User: How does a small binder grip a site that mixes oily side chains with charges and polar loops, when every polar group it buries needs a partner? The target is glutathione-specific gamma-glutamylcyclotransferase from Harpellales.

Target: MTNDFSDGVWIFGYGSLIWKVDFPIEDQAFGYISGYVRRFWQKSHDHRGTEESPGFVVTLIEKDTFLKFEDMTDDEHNFKCWGMAYKIKSGEEDQVLKHLDHREKVLKIFLFKKYNFFNDGYTIHKVKVYSDIPGESSNPKVLLNNAIVYIGKEDNPSFGGPLDITTISKTVAFNVGPSGTNLEYFLNLFEALKSKSPHALDNHLVQLHSAVMDLVKSSKDQS

Starting minibinder: SEFFDDRGIAERFAAKLARLAREARAEGDDQLADALLEMRREHLAGDEDFAENVFEKFDLDEEEAKLLLKVLHGHVDAFFDENF

Advisor: It has to match both shape and chemistry. All structures and binding effects here come from computation, not measurement.

User: What does D5Q/F80E do to the binder?

Advisor: D5 has no lasting contact, while F80, in helix 4, rests against target Y122, Y150 and I151. The variant is expected to be a weaker binder, with no reliable placement. A charge among those hydrophobic groups is probably costly, though F80E is not tested alone.

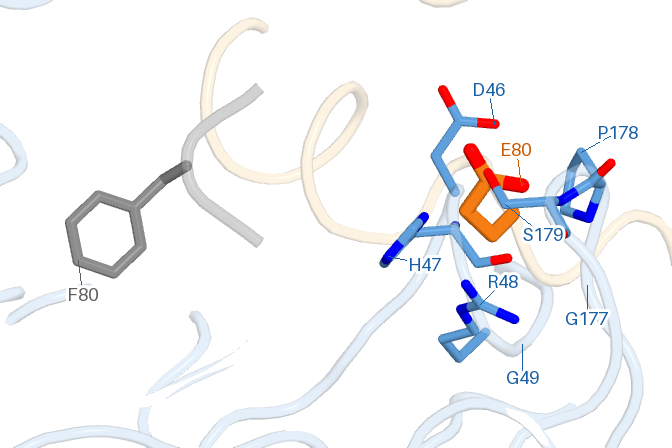
F80E overlaid on the earlier pose near target D46, H47 and P178, with the old side chain gray, the new orange and target residues blue. Only one of the repeated predictions is pictured each time, with dashes for its possible hydrogen bonds; the description keeps to bonds found in a majority of the models.

User: And F55A/L60I/D77E?

Advisor: F55 lies against target F110 and Y115, L60 grazes Y115, and D77 hydrogen-bonds to S158. Binding is less likely, by the model, and the pose is uncertain. Losing the aromatic ring is one possible cause.

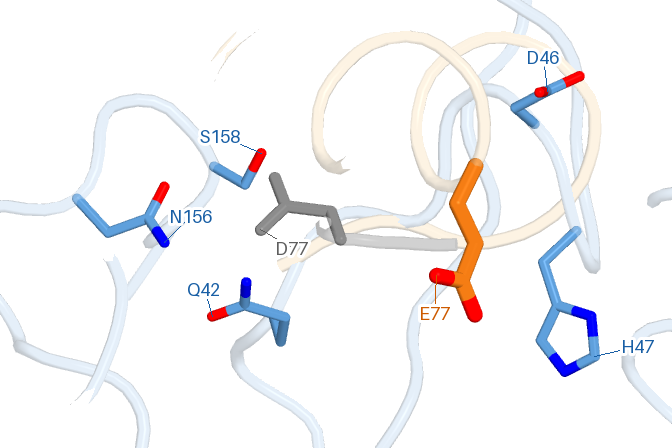
D77E overlaid on the earlier pose near target Q42, N156 and S158.

User: What about L69E?

Advisor: L69, in helix 4, touches target F110 and F117. Predicted binding is about the same. Glutamate still meets both rings, suggesting that leucine is not essential here.

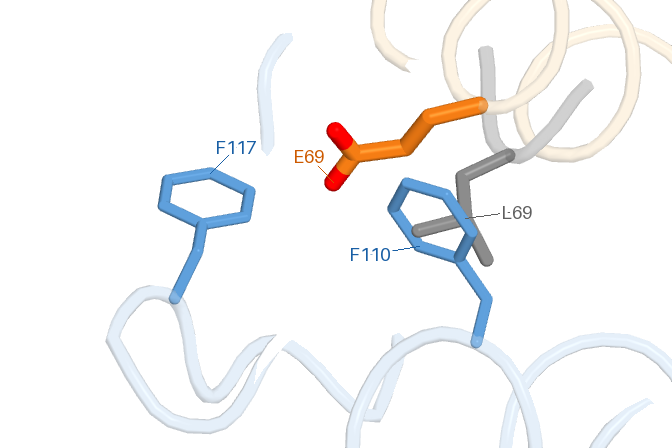
L69E with target F110 and F117.

User: How does H73Q fare?

Advisor: H73 sits against target L107 and N119. The variant is about as likely to bind, by the model. Glutamine only brushes the nearby loops, and gains elsewhere may offset losses.

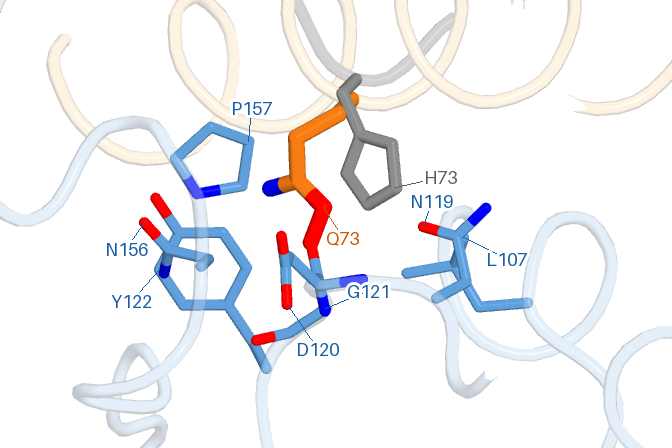
H73Q with target L107, N119 and D120.

User: What happens with E62R/V76M/A78Y?

Advisor: Along helix 4, E62 touches target F117, V76 meets L107 and Y122, and A78 skims D46. A weaker binder is expected, and no dependable pose emerges. The larger side chains may crowd the interface.

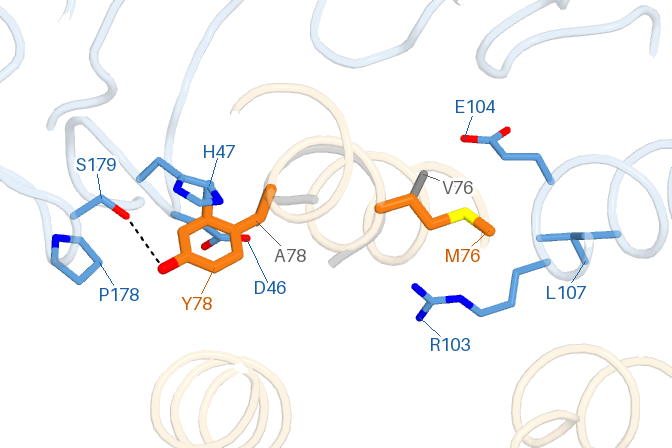
V76M and A78Y with target D46, H47, R103 and L107.

User: And E56P?

Advisor: E56, in helix 3, just reaches target K114. Expected binding is essentially unchanged. Proline makes no lasting contact and binder F55 loses its backbone hydrogen bond to K114, so this edge seems tolerant.

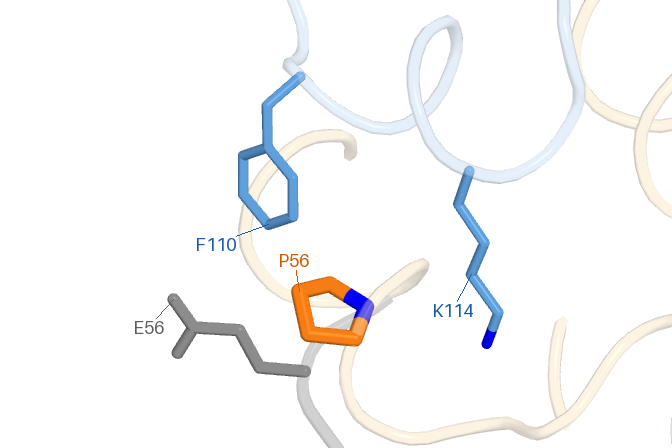
E56P with target F110 and K114.

User: What about F55L/E82S?

Advisor: F55 contacts target F110 and Y115; E82 forms a salt bridge with K20 and hydrogen-bonds to H47. By the model, this variant is less likely to bind, and its position is unresolved. Either lost ring or lost charge could be responsible.

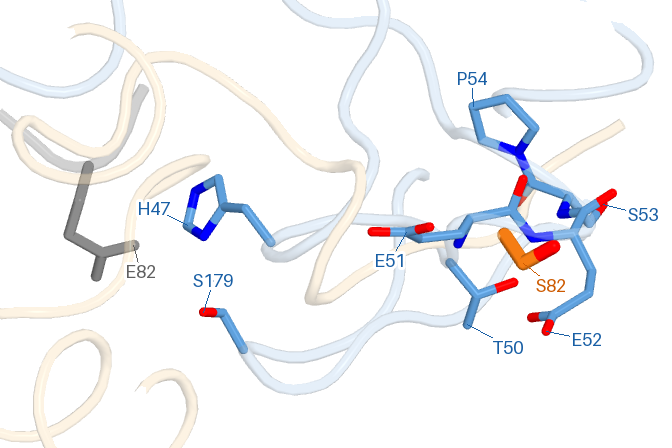
E82S overlaid on the earlier pose near target H47, E51 and S179.

User: What does D81Q do?

Advisor: D81, late in helix 4, touches target H47 and V57, and its backbone hydrogen-bonds to S16. The variant is expected to be a much stronger binder and becomes the running best. Glutamine keeps those contacts and adds hydrogen bonds to target Q42, S44 and the K43 backbone. Its longer, neutral side chain can donate as well as accept, which probably suits this pocket better than a carboxylate. Binder F3 and F4 also gain contacts with target V96 and L100.

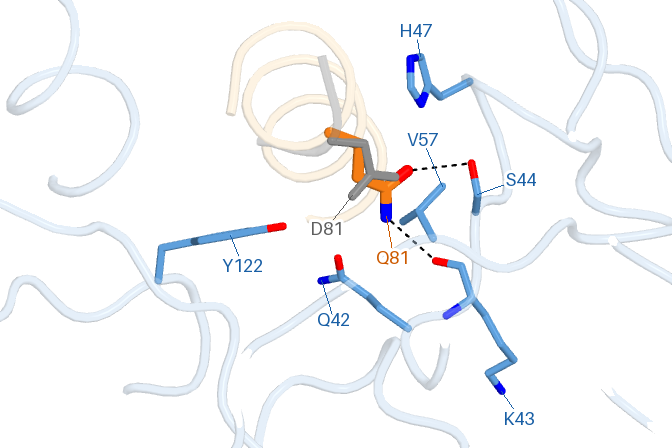
D81Q with target Q42, K43, S44, H47 and V57.

User: Building on that, R12M/L69V/F84R?

Advisor: R12 forms a salt bridge with target D46, L69 touches F117, and the terminal F84 nestles among I11, L17, L100 and Y150. Binding becomes far less likely, by the model, with no trustworthy pose. Arginine in that oily pocket is a plausible cause, though the R12 salt bridge goes too.

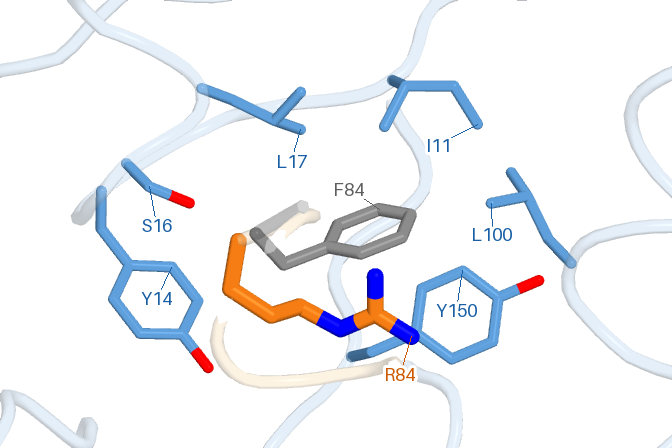
F84R with target I11, L17, L100 and Y150.

User: And R12H/D77L?

Advisor: R12 pairs with target D46 and touches P178, while D77 hydrogen-bonds to S158. This is expected to be a weaker binder. Histidine hydrogen-bonds to D46 without the salt bridge, and leucine lies against target G121, N156 and P157. The new packing may not repay the lost polar interactions.

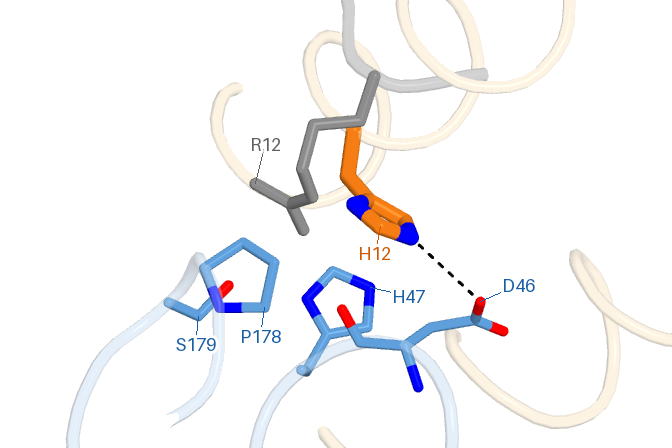
R12H with target D46, H47 and P178.

User: How about D6E/L60A/Q81A?

Advisor: D6 pairs with target R103, the L60 backbone bonds to Y115, and Q81 bonds to Q42, K43 and S44. A much weaker binder is expected. E6 keeps the salt bridge and A60 still touches Y115, but A81 loses those side-chain hydrogen bonds, making it the likeliest cause.

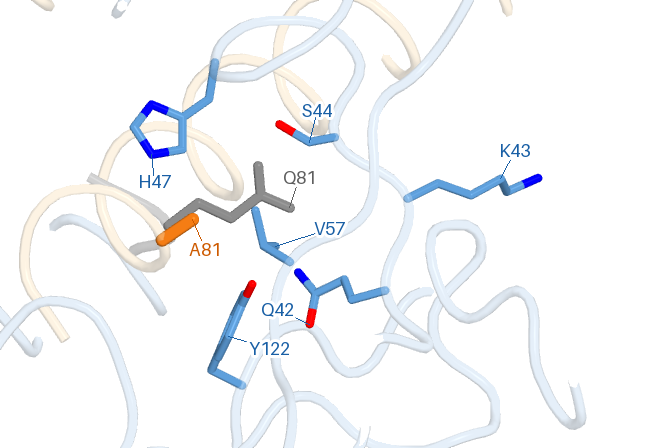
Q81A with target Q42, K43 and S44.

User: What about F58L/E62L/F79I?

Advisor: The F58 backbone bonds to target K114, E62 grazes F117, and F79 lies across H99, L100 and R103. The variant is far less likely to bind, by the model, and has no convincing placement. Isoleucine may cover that target helix less well than a flat ring, but the substitutions cannot be separated.

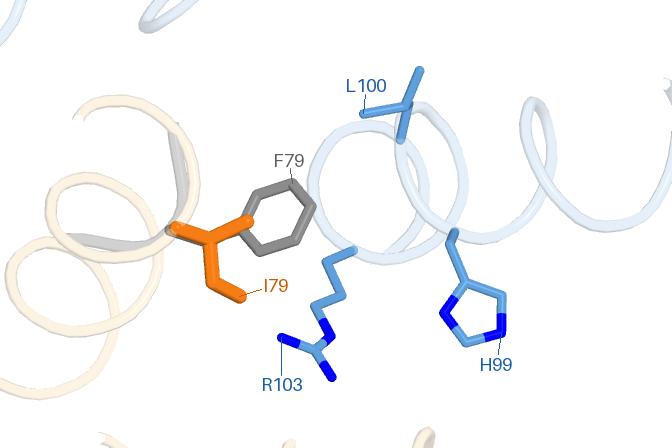
F79I with target H99, L100 and R103.

User: And D61E/K70R/Q81R?

Advisor: D61 brushes target Y115, K70 has no regular partner, and Q81 holds its polar pocket. Expect a much weaker binder. Neither E61 nor R70 makes lasting contact, while R81 bonds to target Y122 and the V58 backbone in place of Q42, K43 and S44. Arginine is probably too long for glutamine's arrangement.

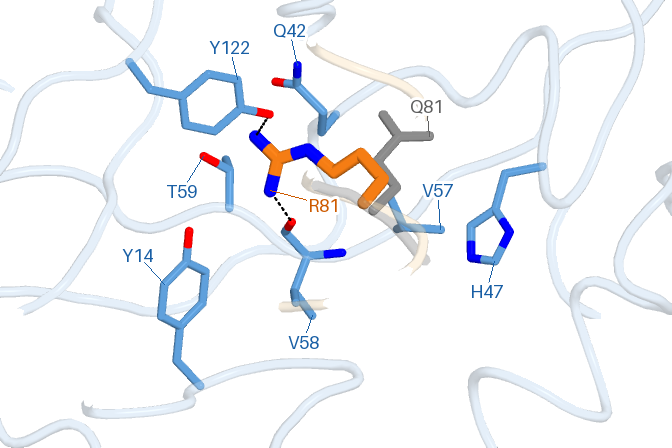
Q81R with target Q42, V57, V58 and Y122.

User: What does A10D/L69R do?

Advisor: A10, in helix 1, has no consistent contact, and L69 touches target F117. The variant is more likely to bind, by the model, and is the new running best. D10 forms a salt bridge with target R103. R69 keeps the F117 contact, pairs with D120 and hydrogen-bonds to the L107 and F118 backbones. Both match opposite charges, so either could supply the gain.

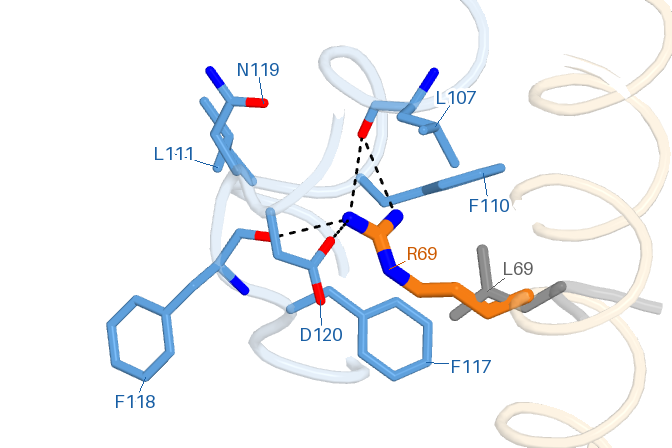
L69R with target L107, F117, F118 and D120.

User: From there, F3G/E48M?

Advisor: F3, near the binder's start, contacts target F23, P24, Q95 and V96; E48 touches H102. The prediction is for a weaker binder. Methionine retains the H102 contact, but glycine only skims target D22 and F23, so lost hydrophobic packing is the likelier explanation.

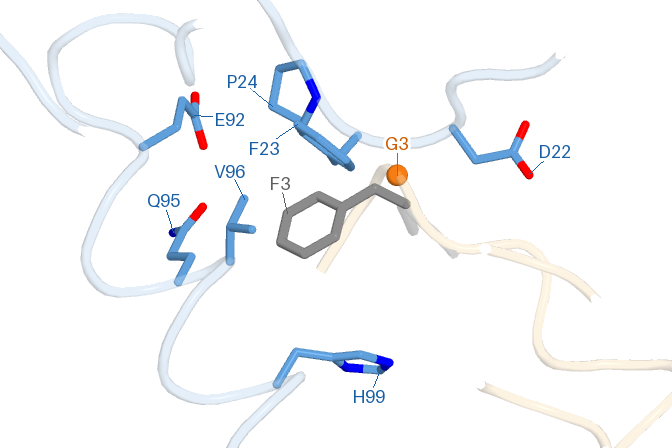
F3G with target F23, P24, Q95 and V96.

User: And K16R/E63R/G74R?

Advisor: K16 forms a salt bridge with target E51, while E63 and G74 lack steady partners. This variant is expected to be a stronger binder and takes over as the running best. R16 and R63 make no lasting contact, but R74 hydrogen-bonds to target H45 and pairs with E51, as binder K70 now does too. Tying helix 4 to this loop may explain the gain, though G74R is not isolated.

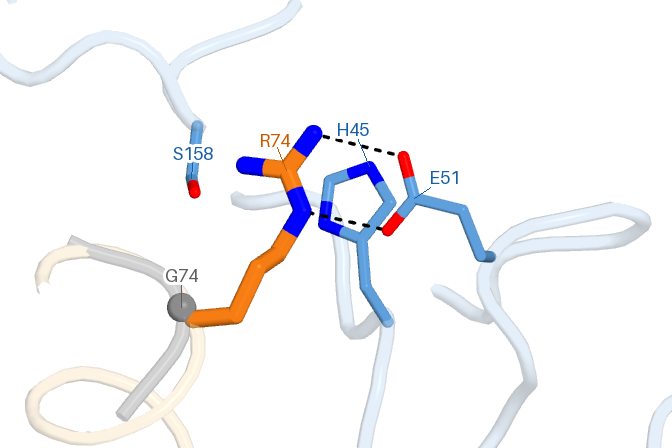
G74R with target H45, E51 and S158.

User: What about D49Y/A78R/Q81L?

Advisor: D49 pairs with target K105, A78 touches D46, and Q81 bonds to Q42, K43 and S44. Binding is less likely, by the model. Tyrosine gives up the salt bridge, and leucine fills the pocket without side-chain hydrogen bonds. R78 pairs with target D46, but binder R12 loses contacts there, perhaps through competition. The polar losses probably outweigh the gains.

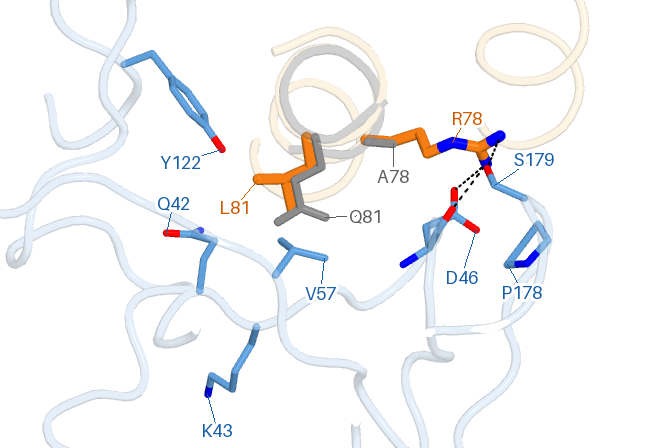
Q81L and A78R with target Q42, K43, D46 and S179.

User: Which design is best overall?

Advisor: It carries A10D/K16R/E63R/L69R/G74R/D81Q. It is expected to be a much stronger binder than the start, and its interface is confidently predicted.

Final sequence: SEFFDDRGIDERFAARLARLAREARAEGDDQLADALLEMRREHLAGDEDFAENVFEKFDLDEREAKLLRKVLHRHVDAFFQENF

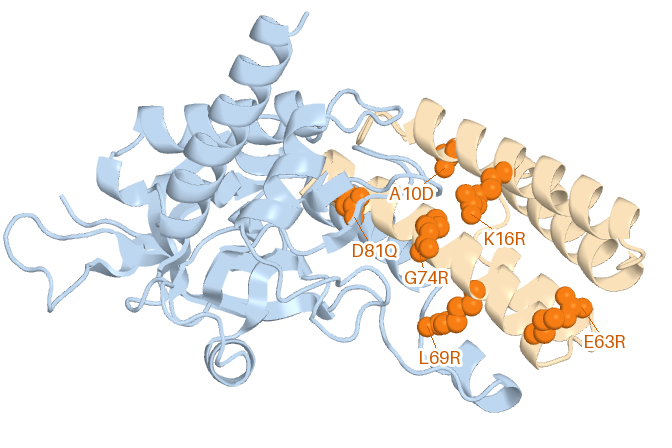
The whole final complex, target pale blue and binder pale orange, with side chains that differ from the start as orange spheres.

User: What does this target want from a binder?

Advisor: The predictions favor an interface centered on helix 4 and the binder's tail. The clearest preference is glutamine at 81, bonding to target Q42, K43 and S44. Aspartate is much worse there, and variants carrying alanine, arginine or leucine all fall back.

They also favor aromatic rings at binder 79, 80 and 84, against the surface around target L100, Y122 and Y150, with F3 near V96 and F55 near Y115. Around these belong complementary charges: binder D6 and D10 for target R103, R12 for D46, D49 for K105, R69 for D120, K70 and R74 for E51, and E82 for K20. Most of this evidence comes from combined substitutions, so it is less certain.

Binder 56, 69 and 73 each tolerate a lone substitution. The modelled results argue against putting charges in the hydrophobic pockets, shrinking the aromatic anchors, or trading well-matched hydrogen bonds for hydrophobic bulk.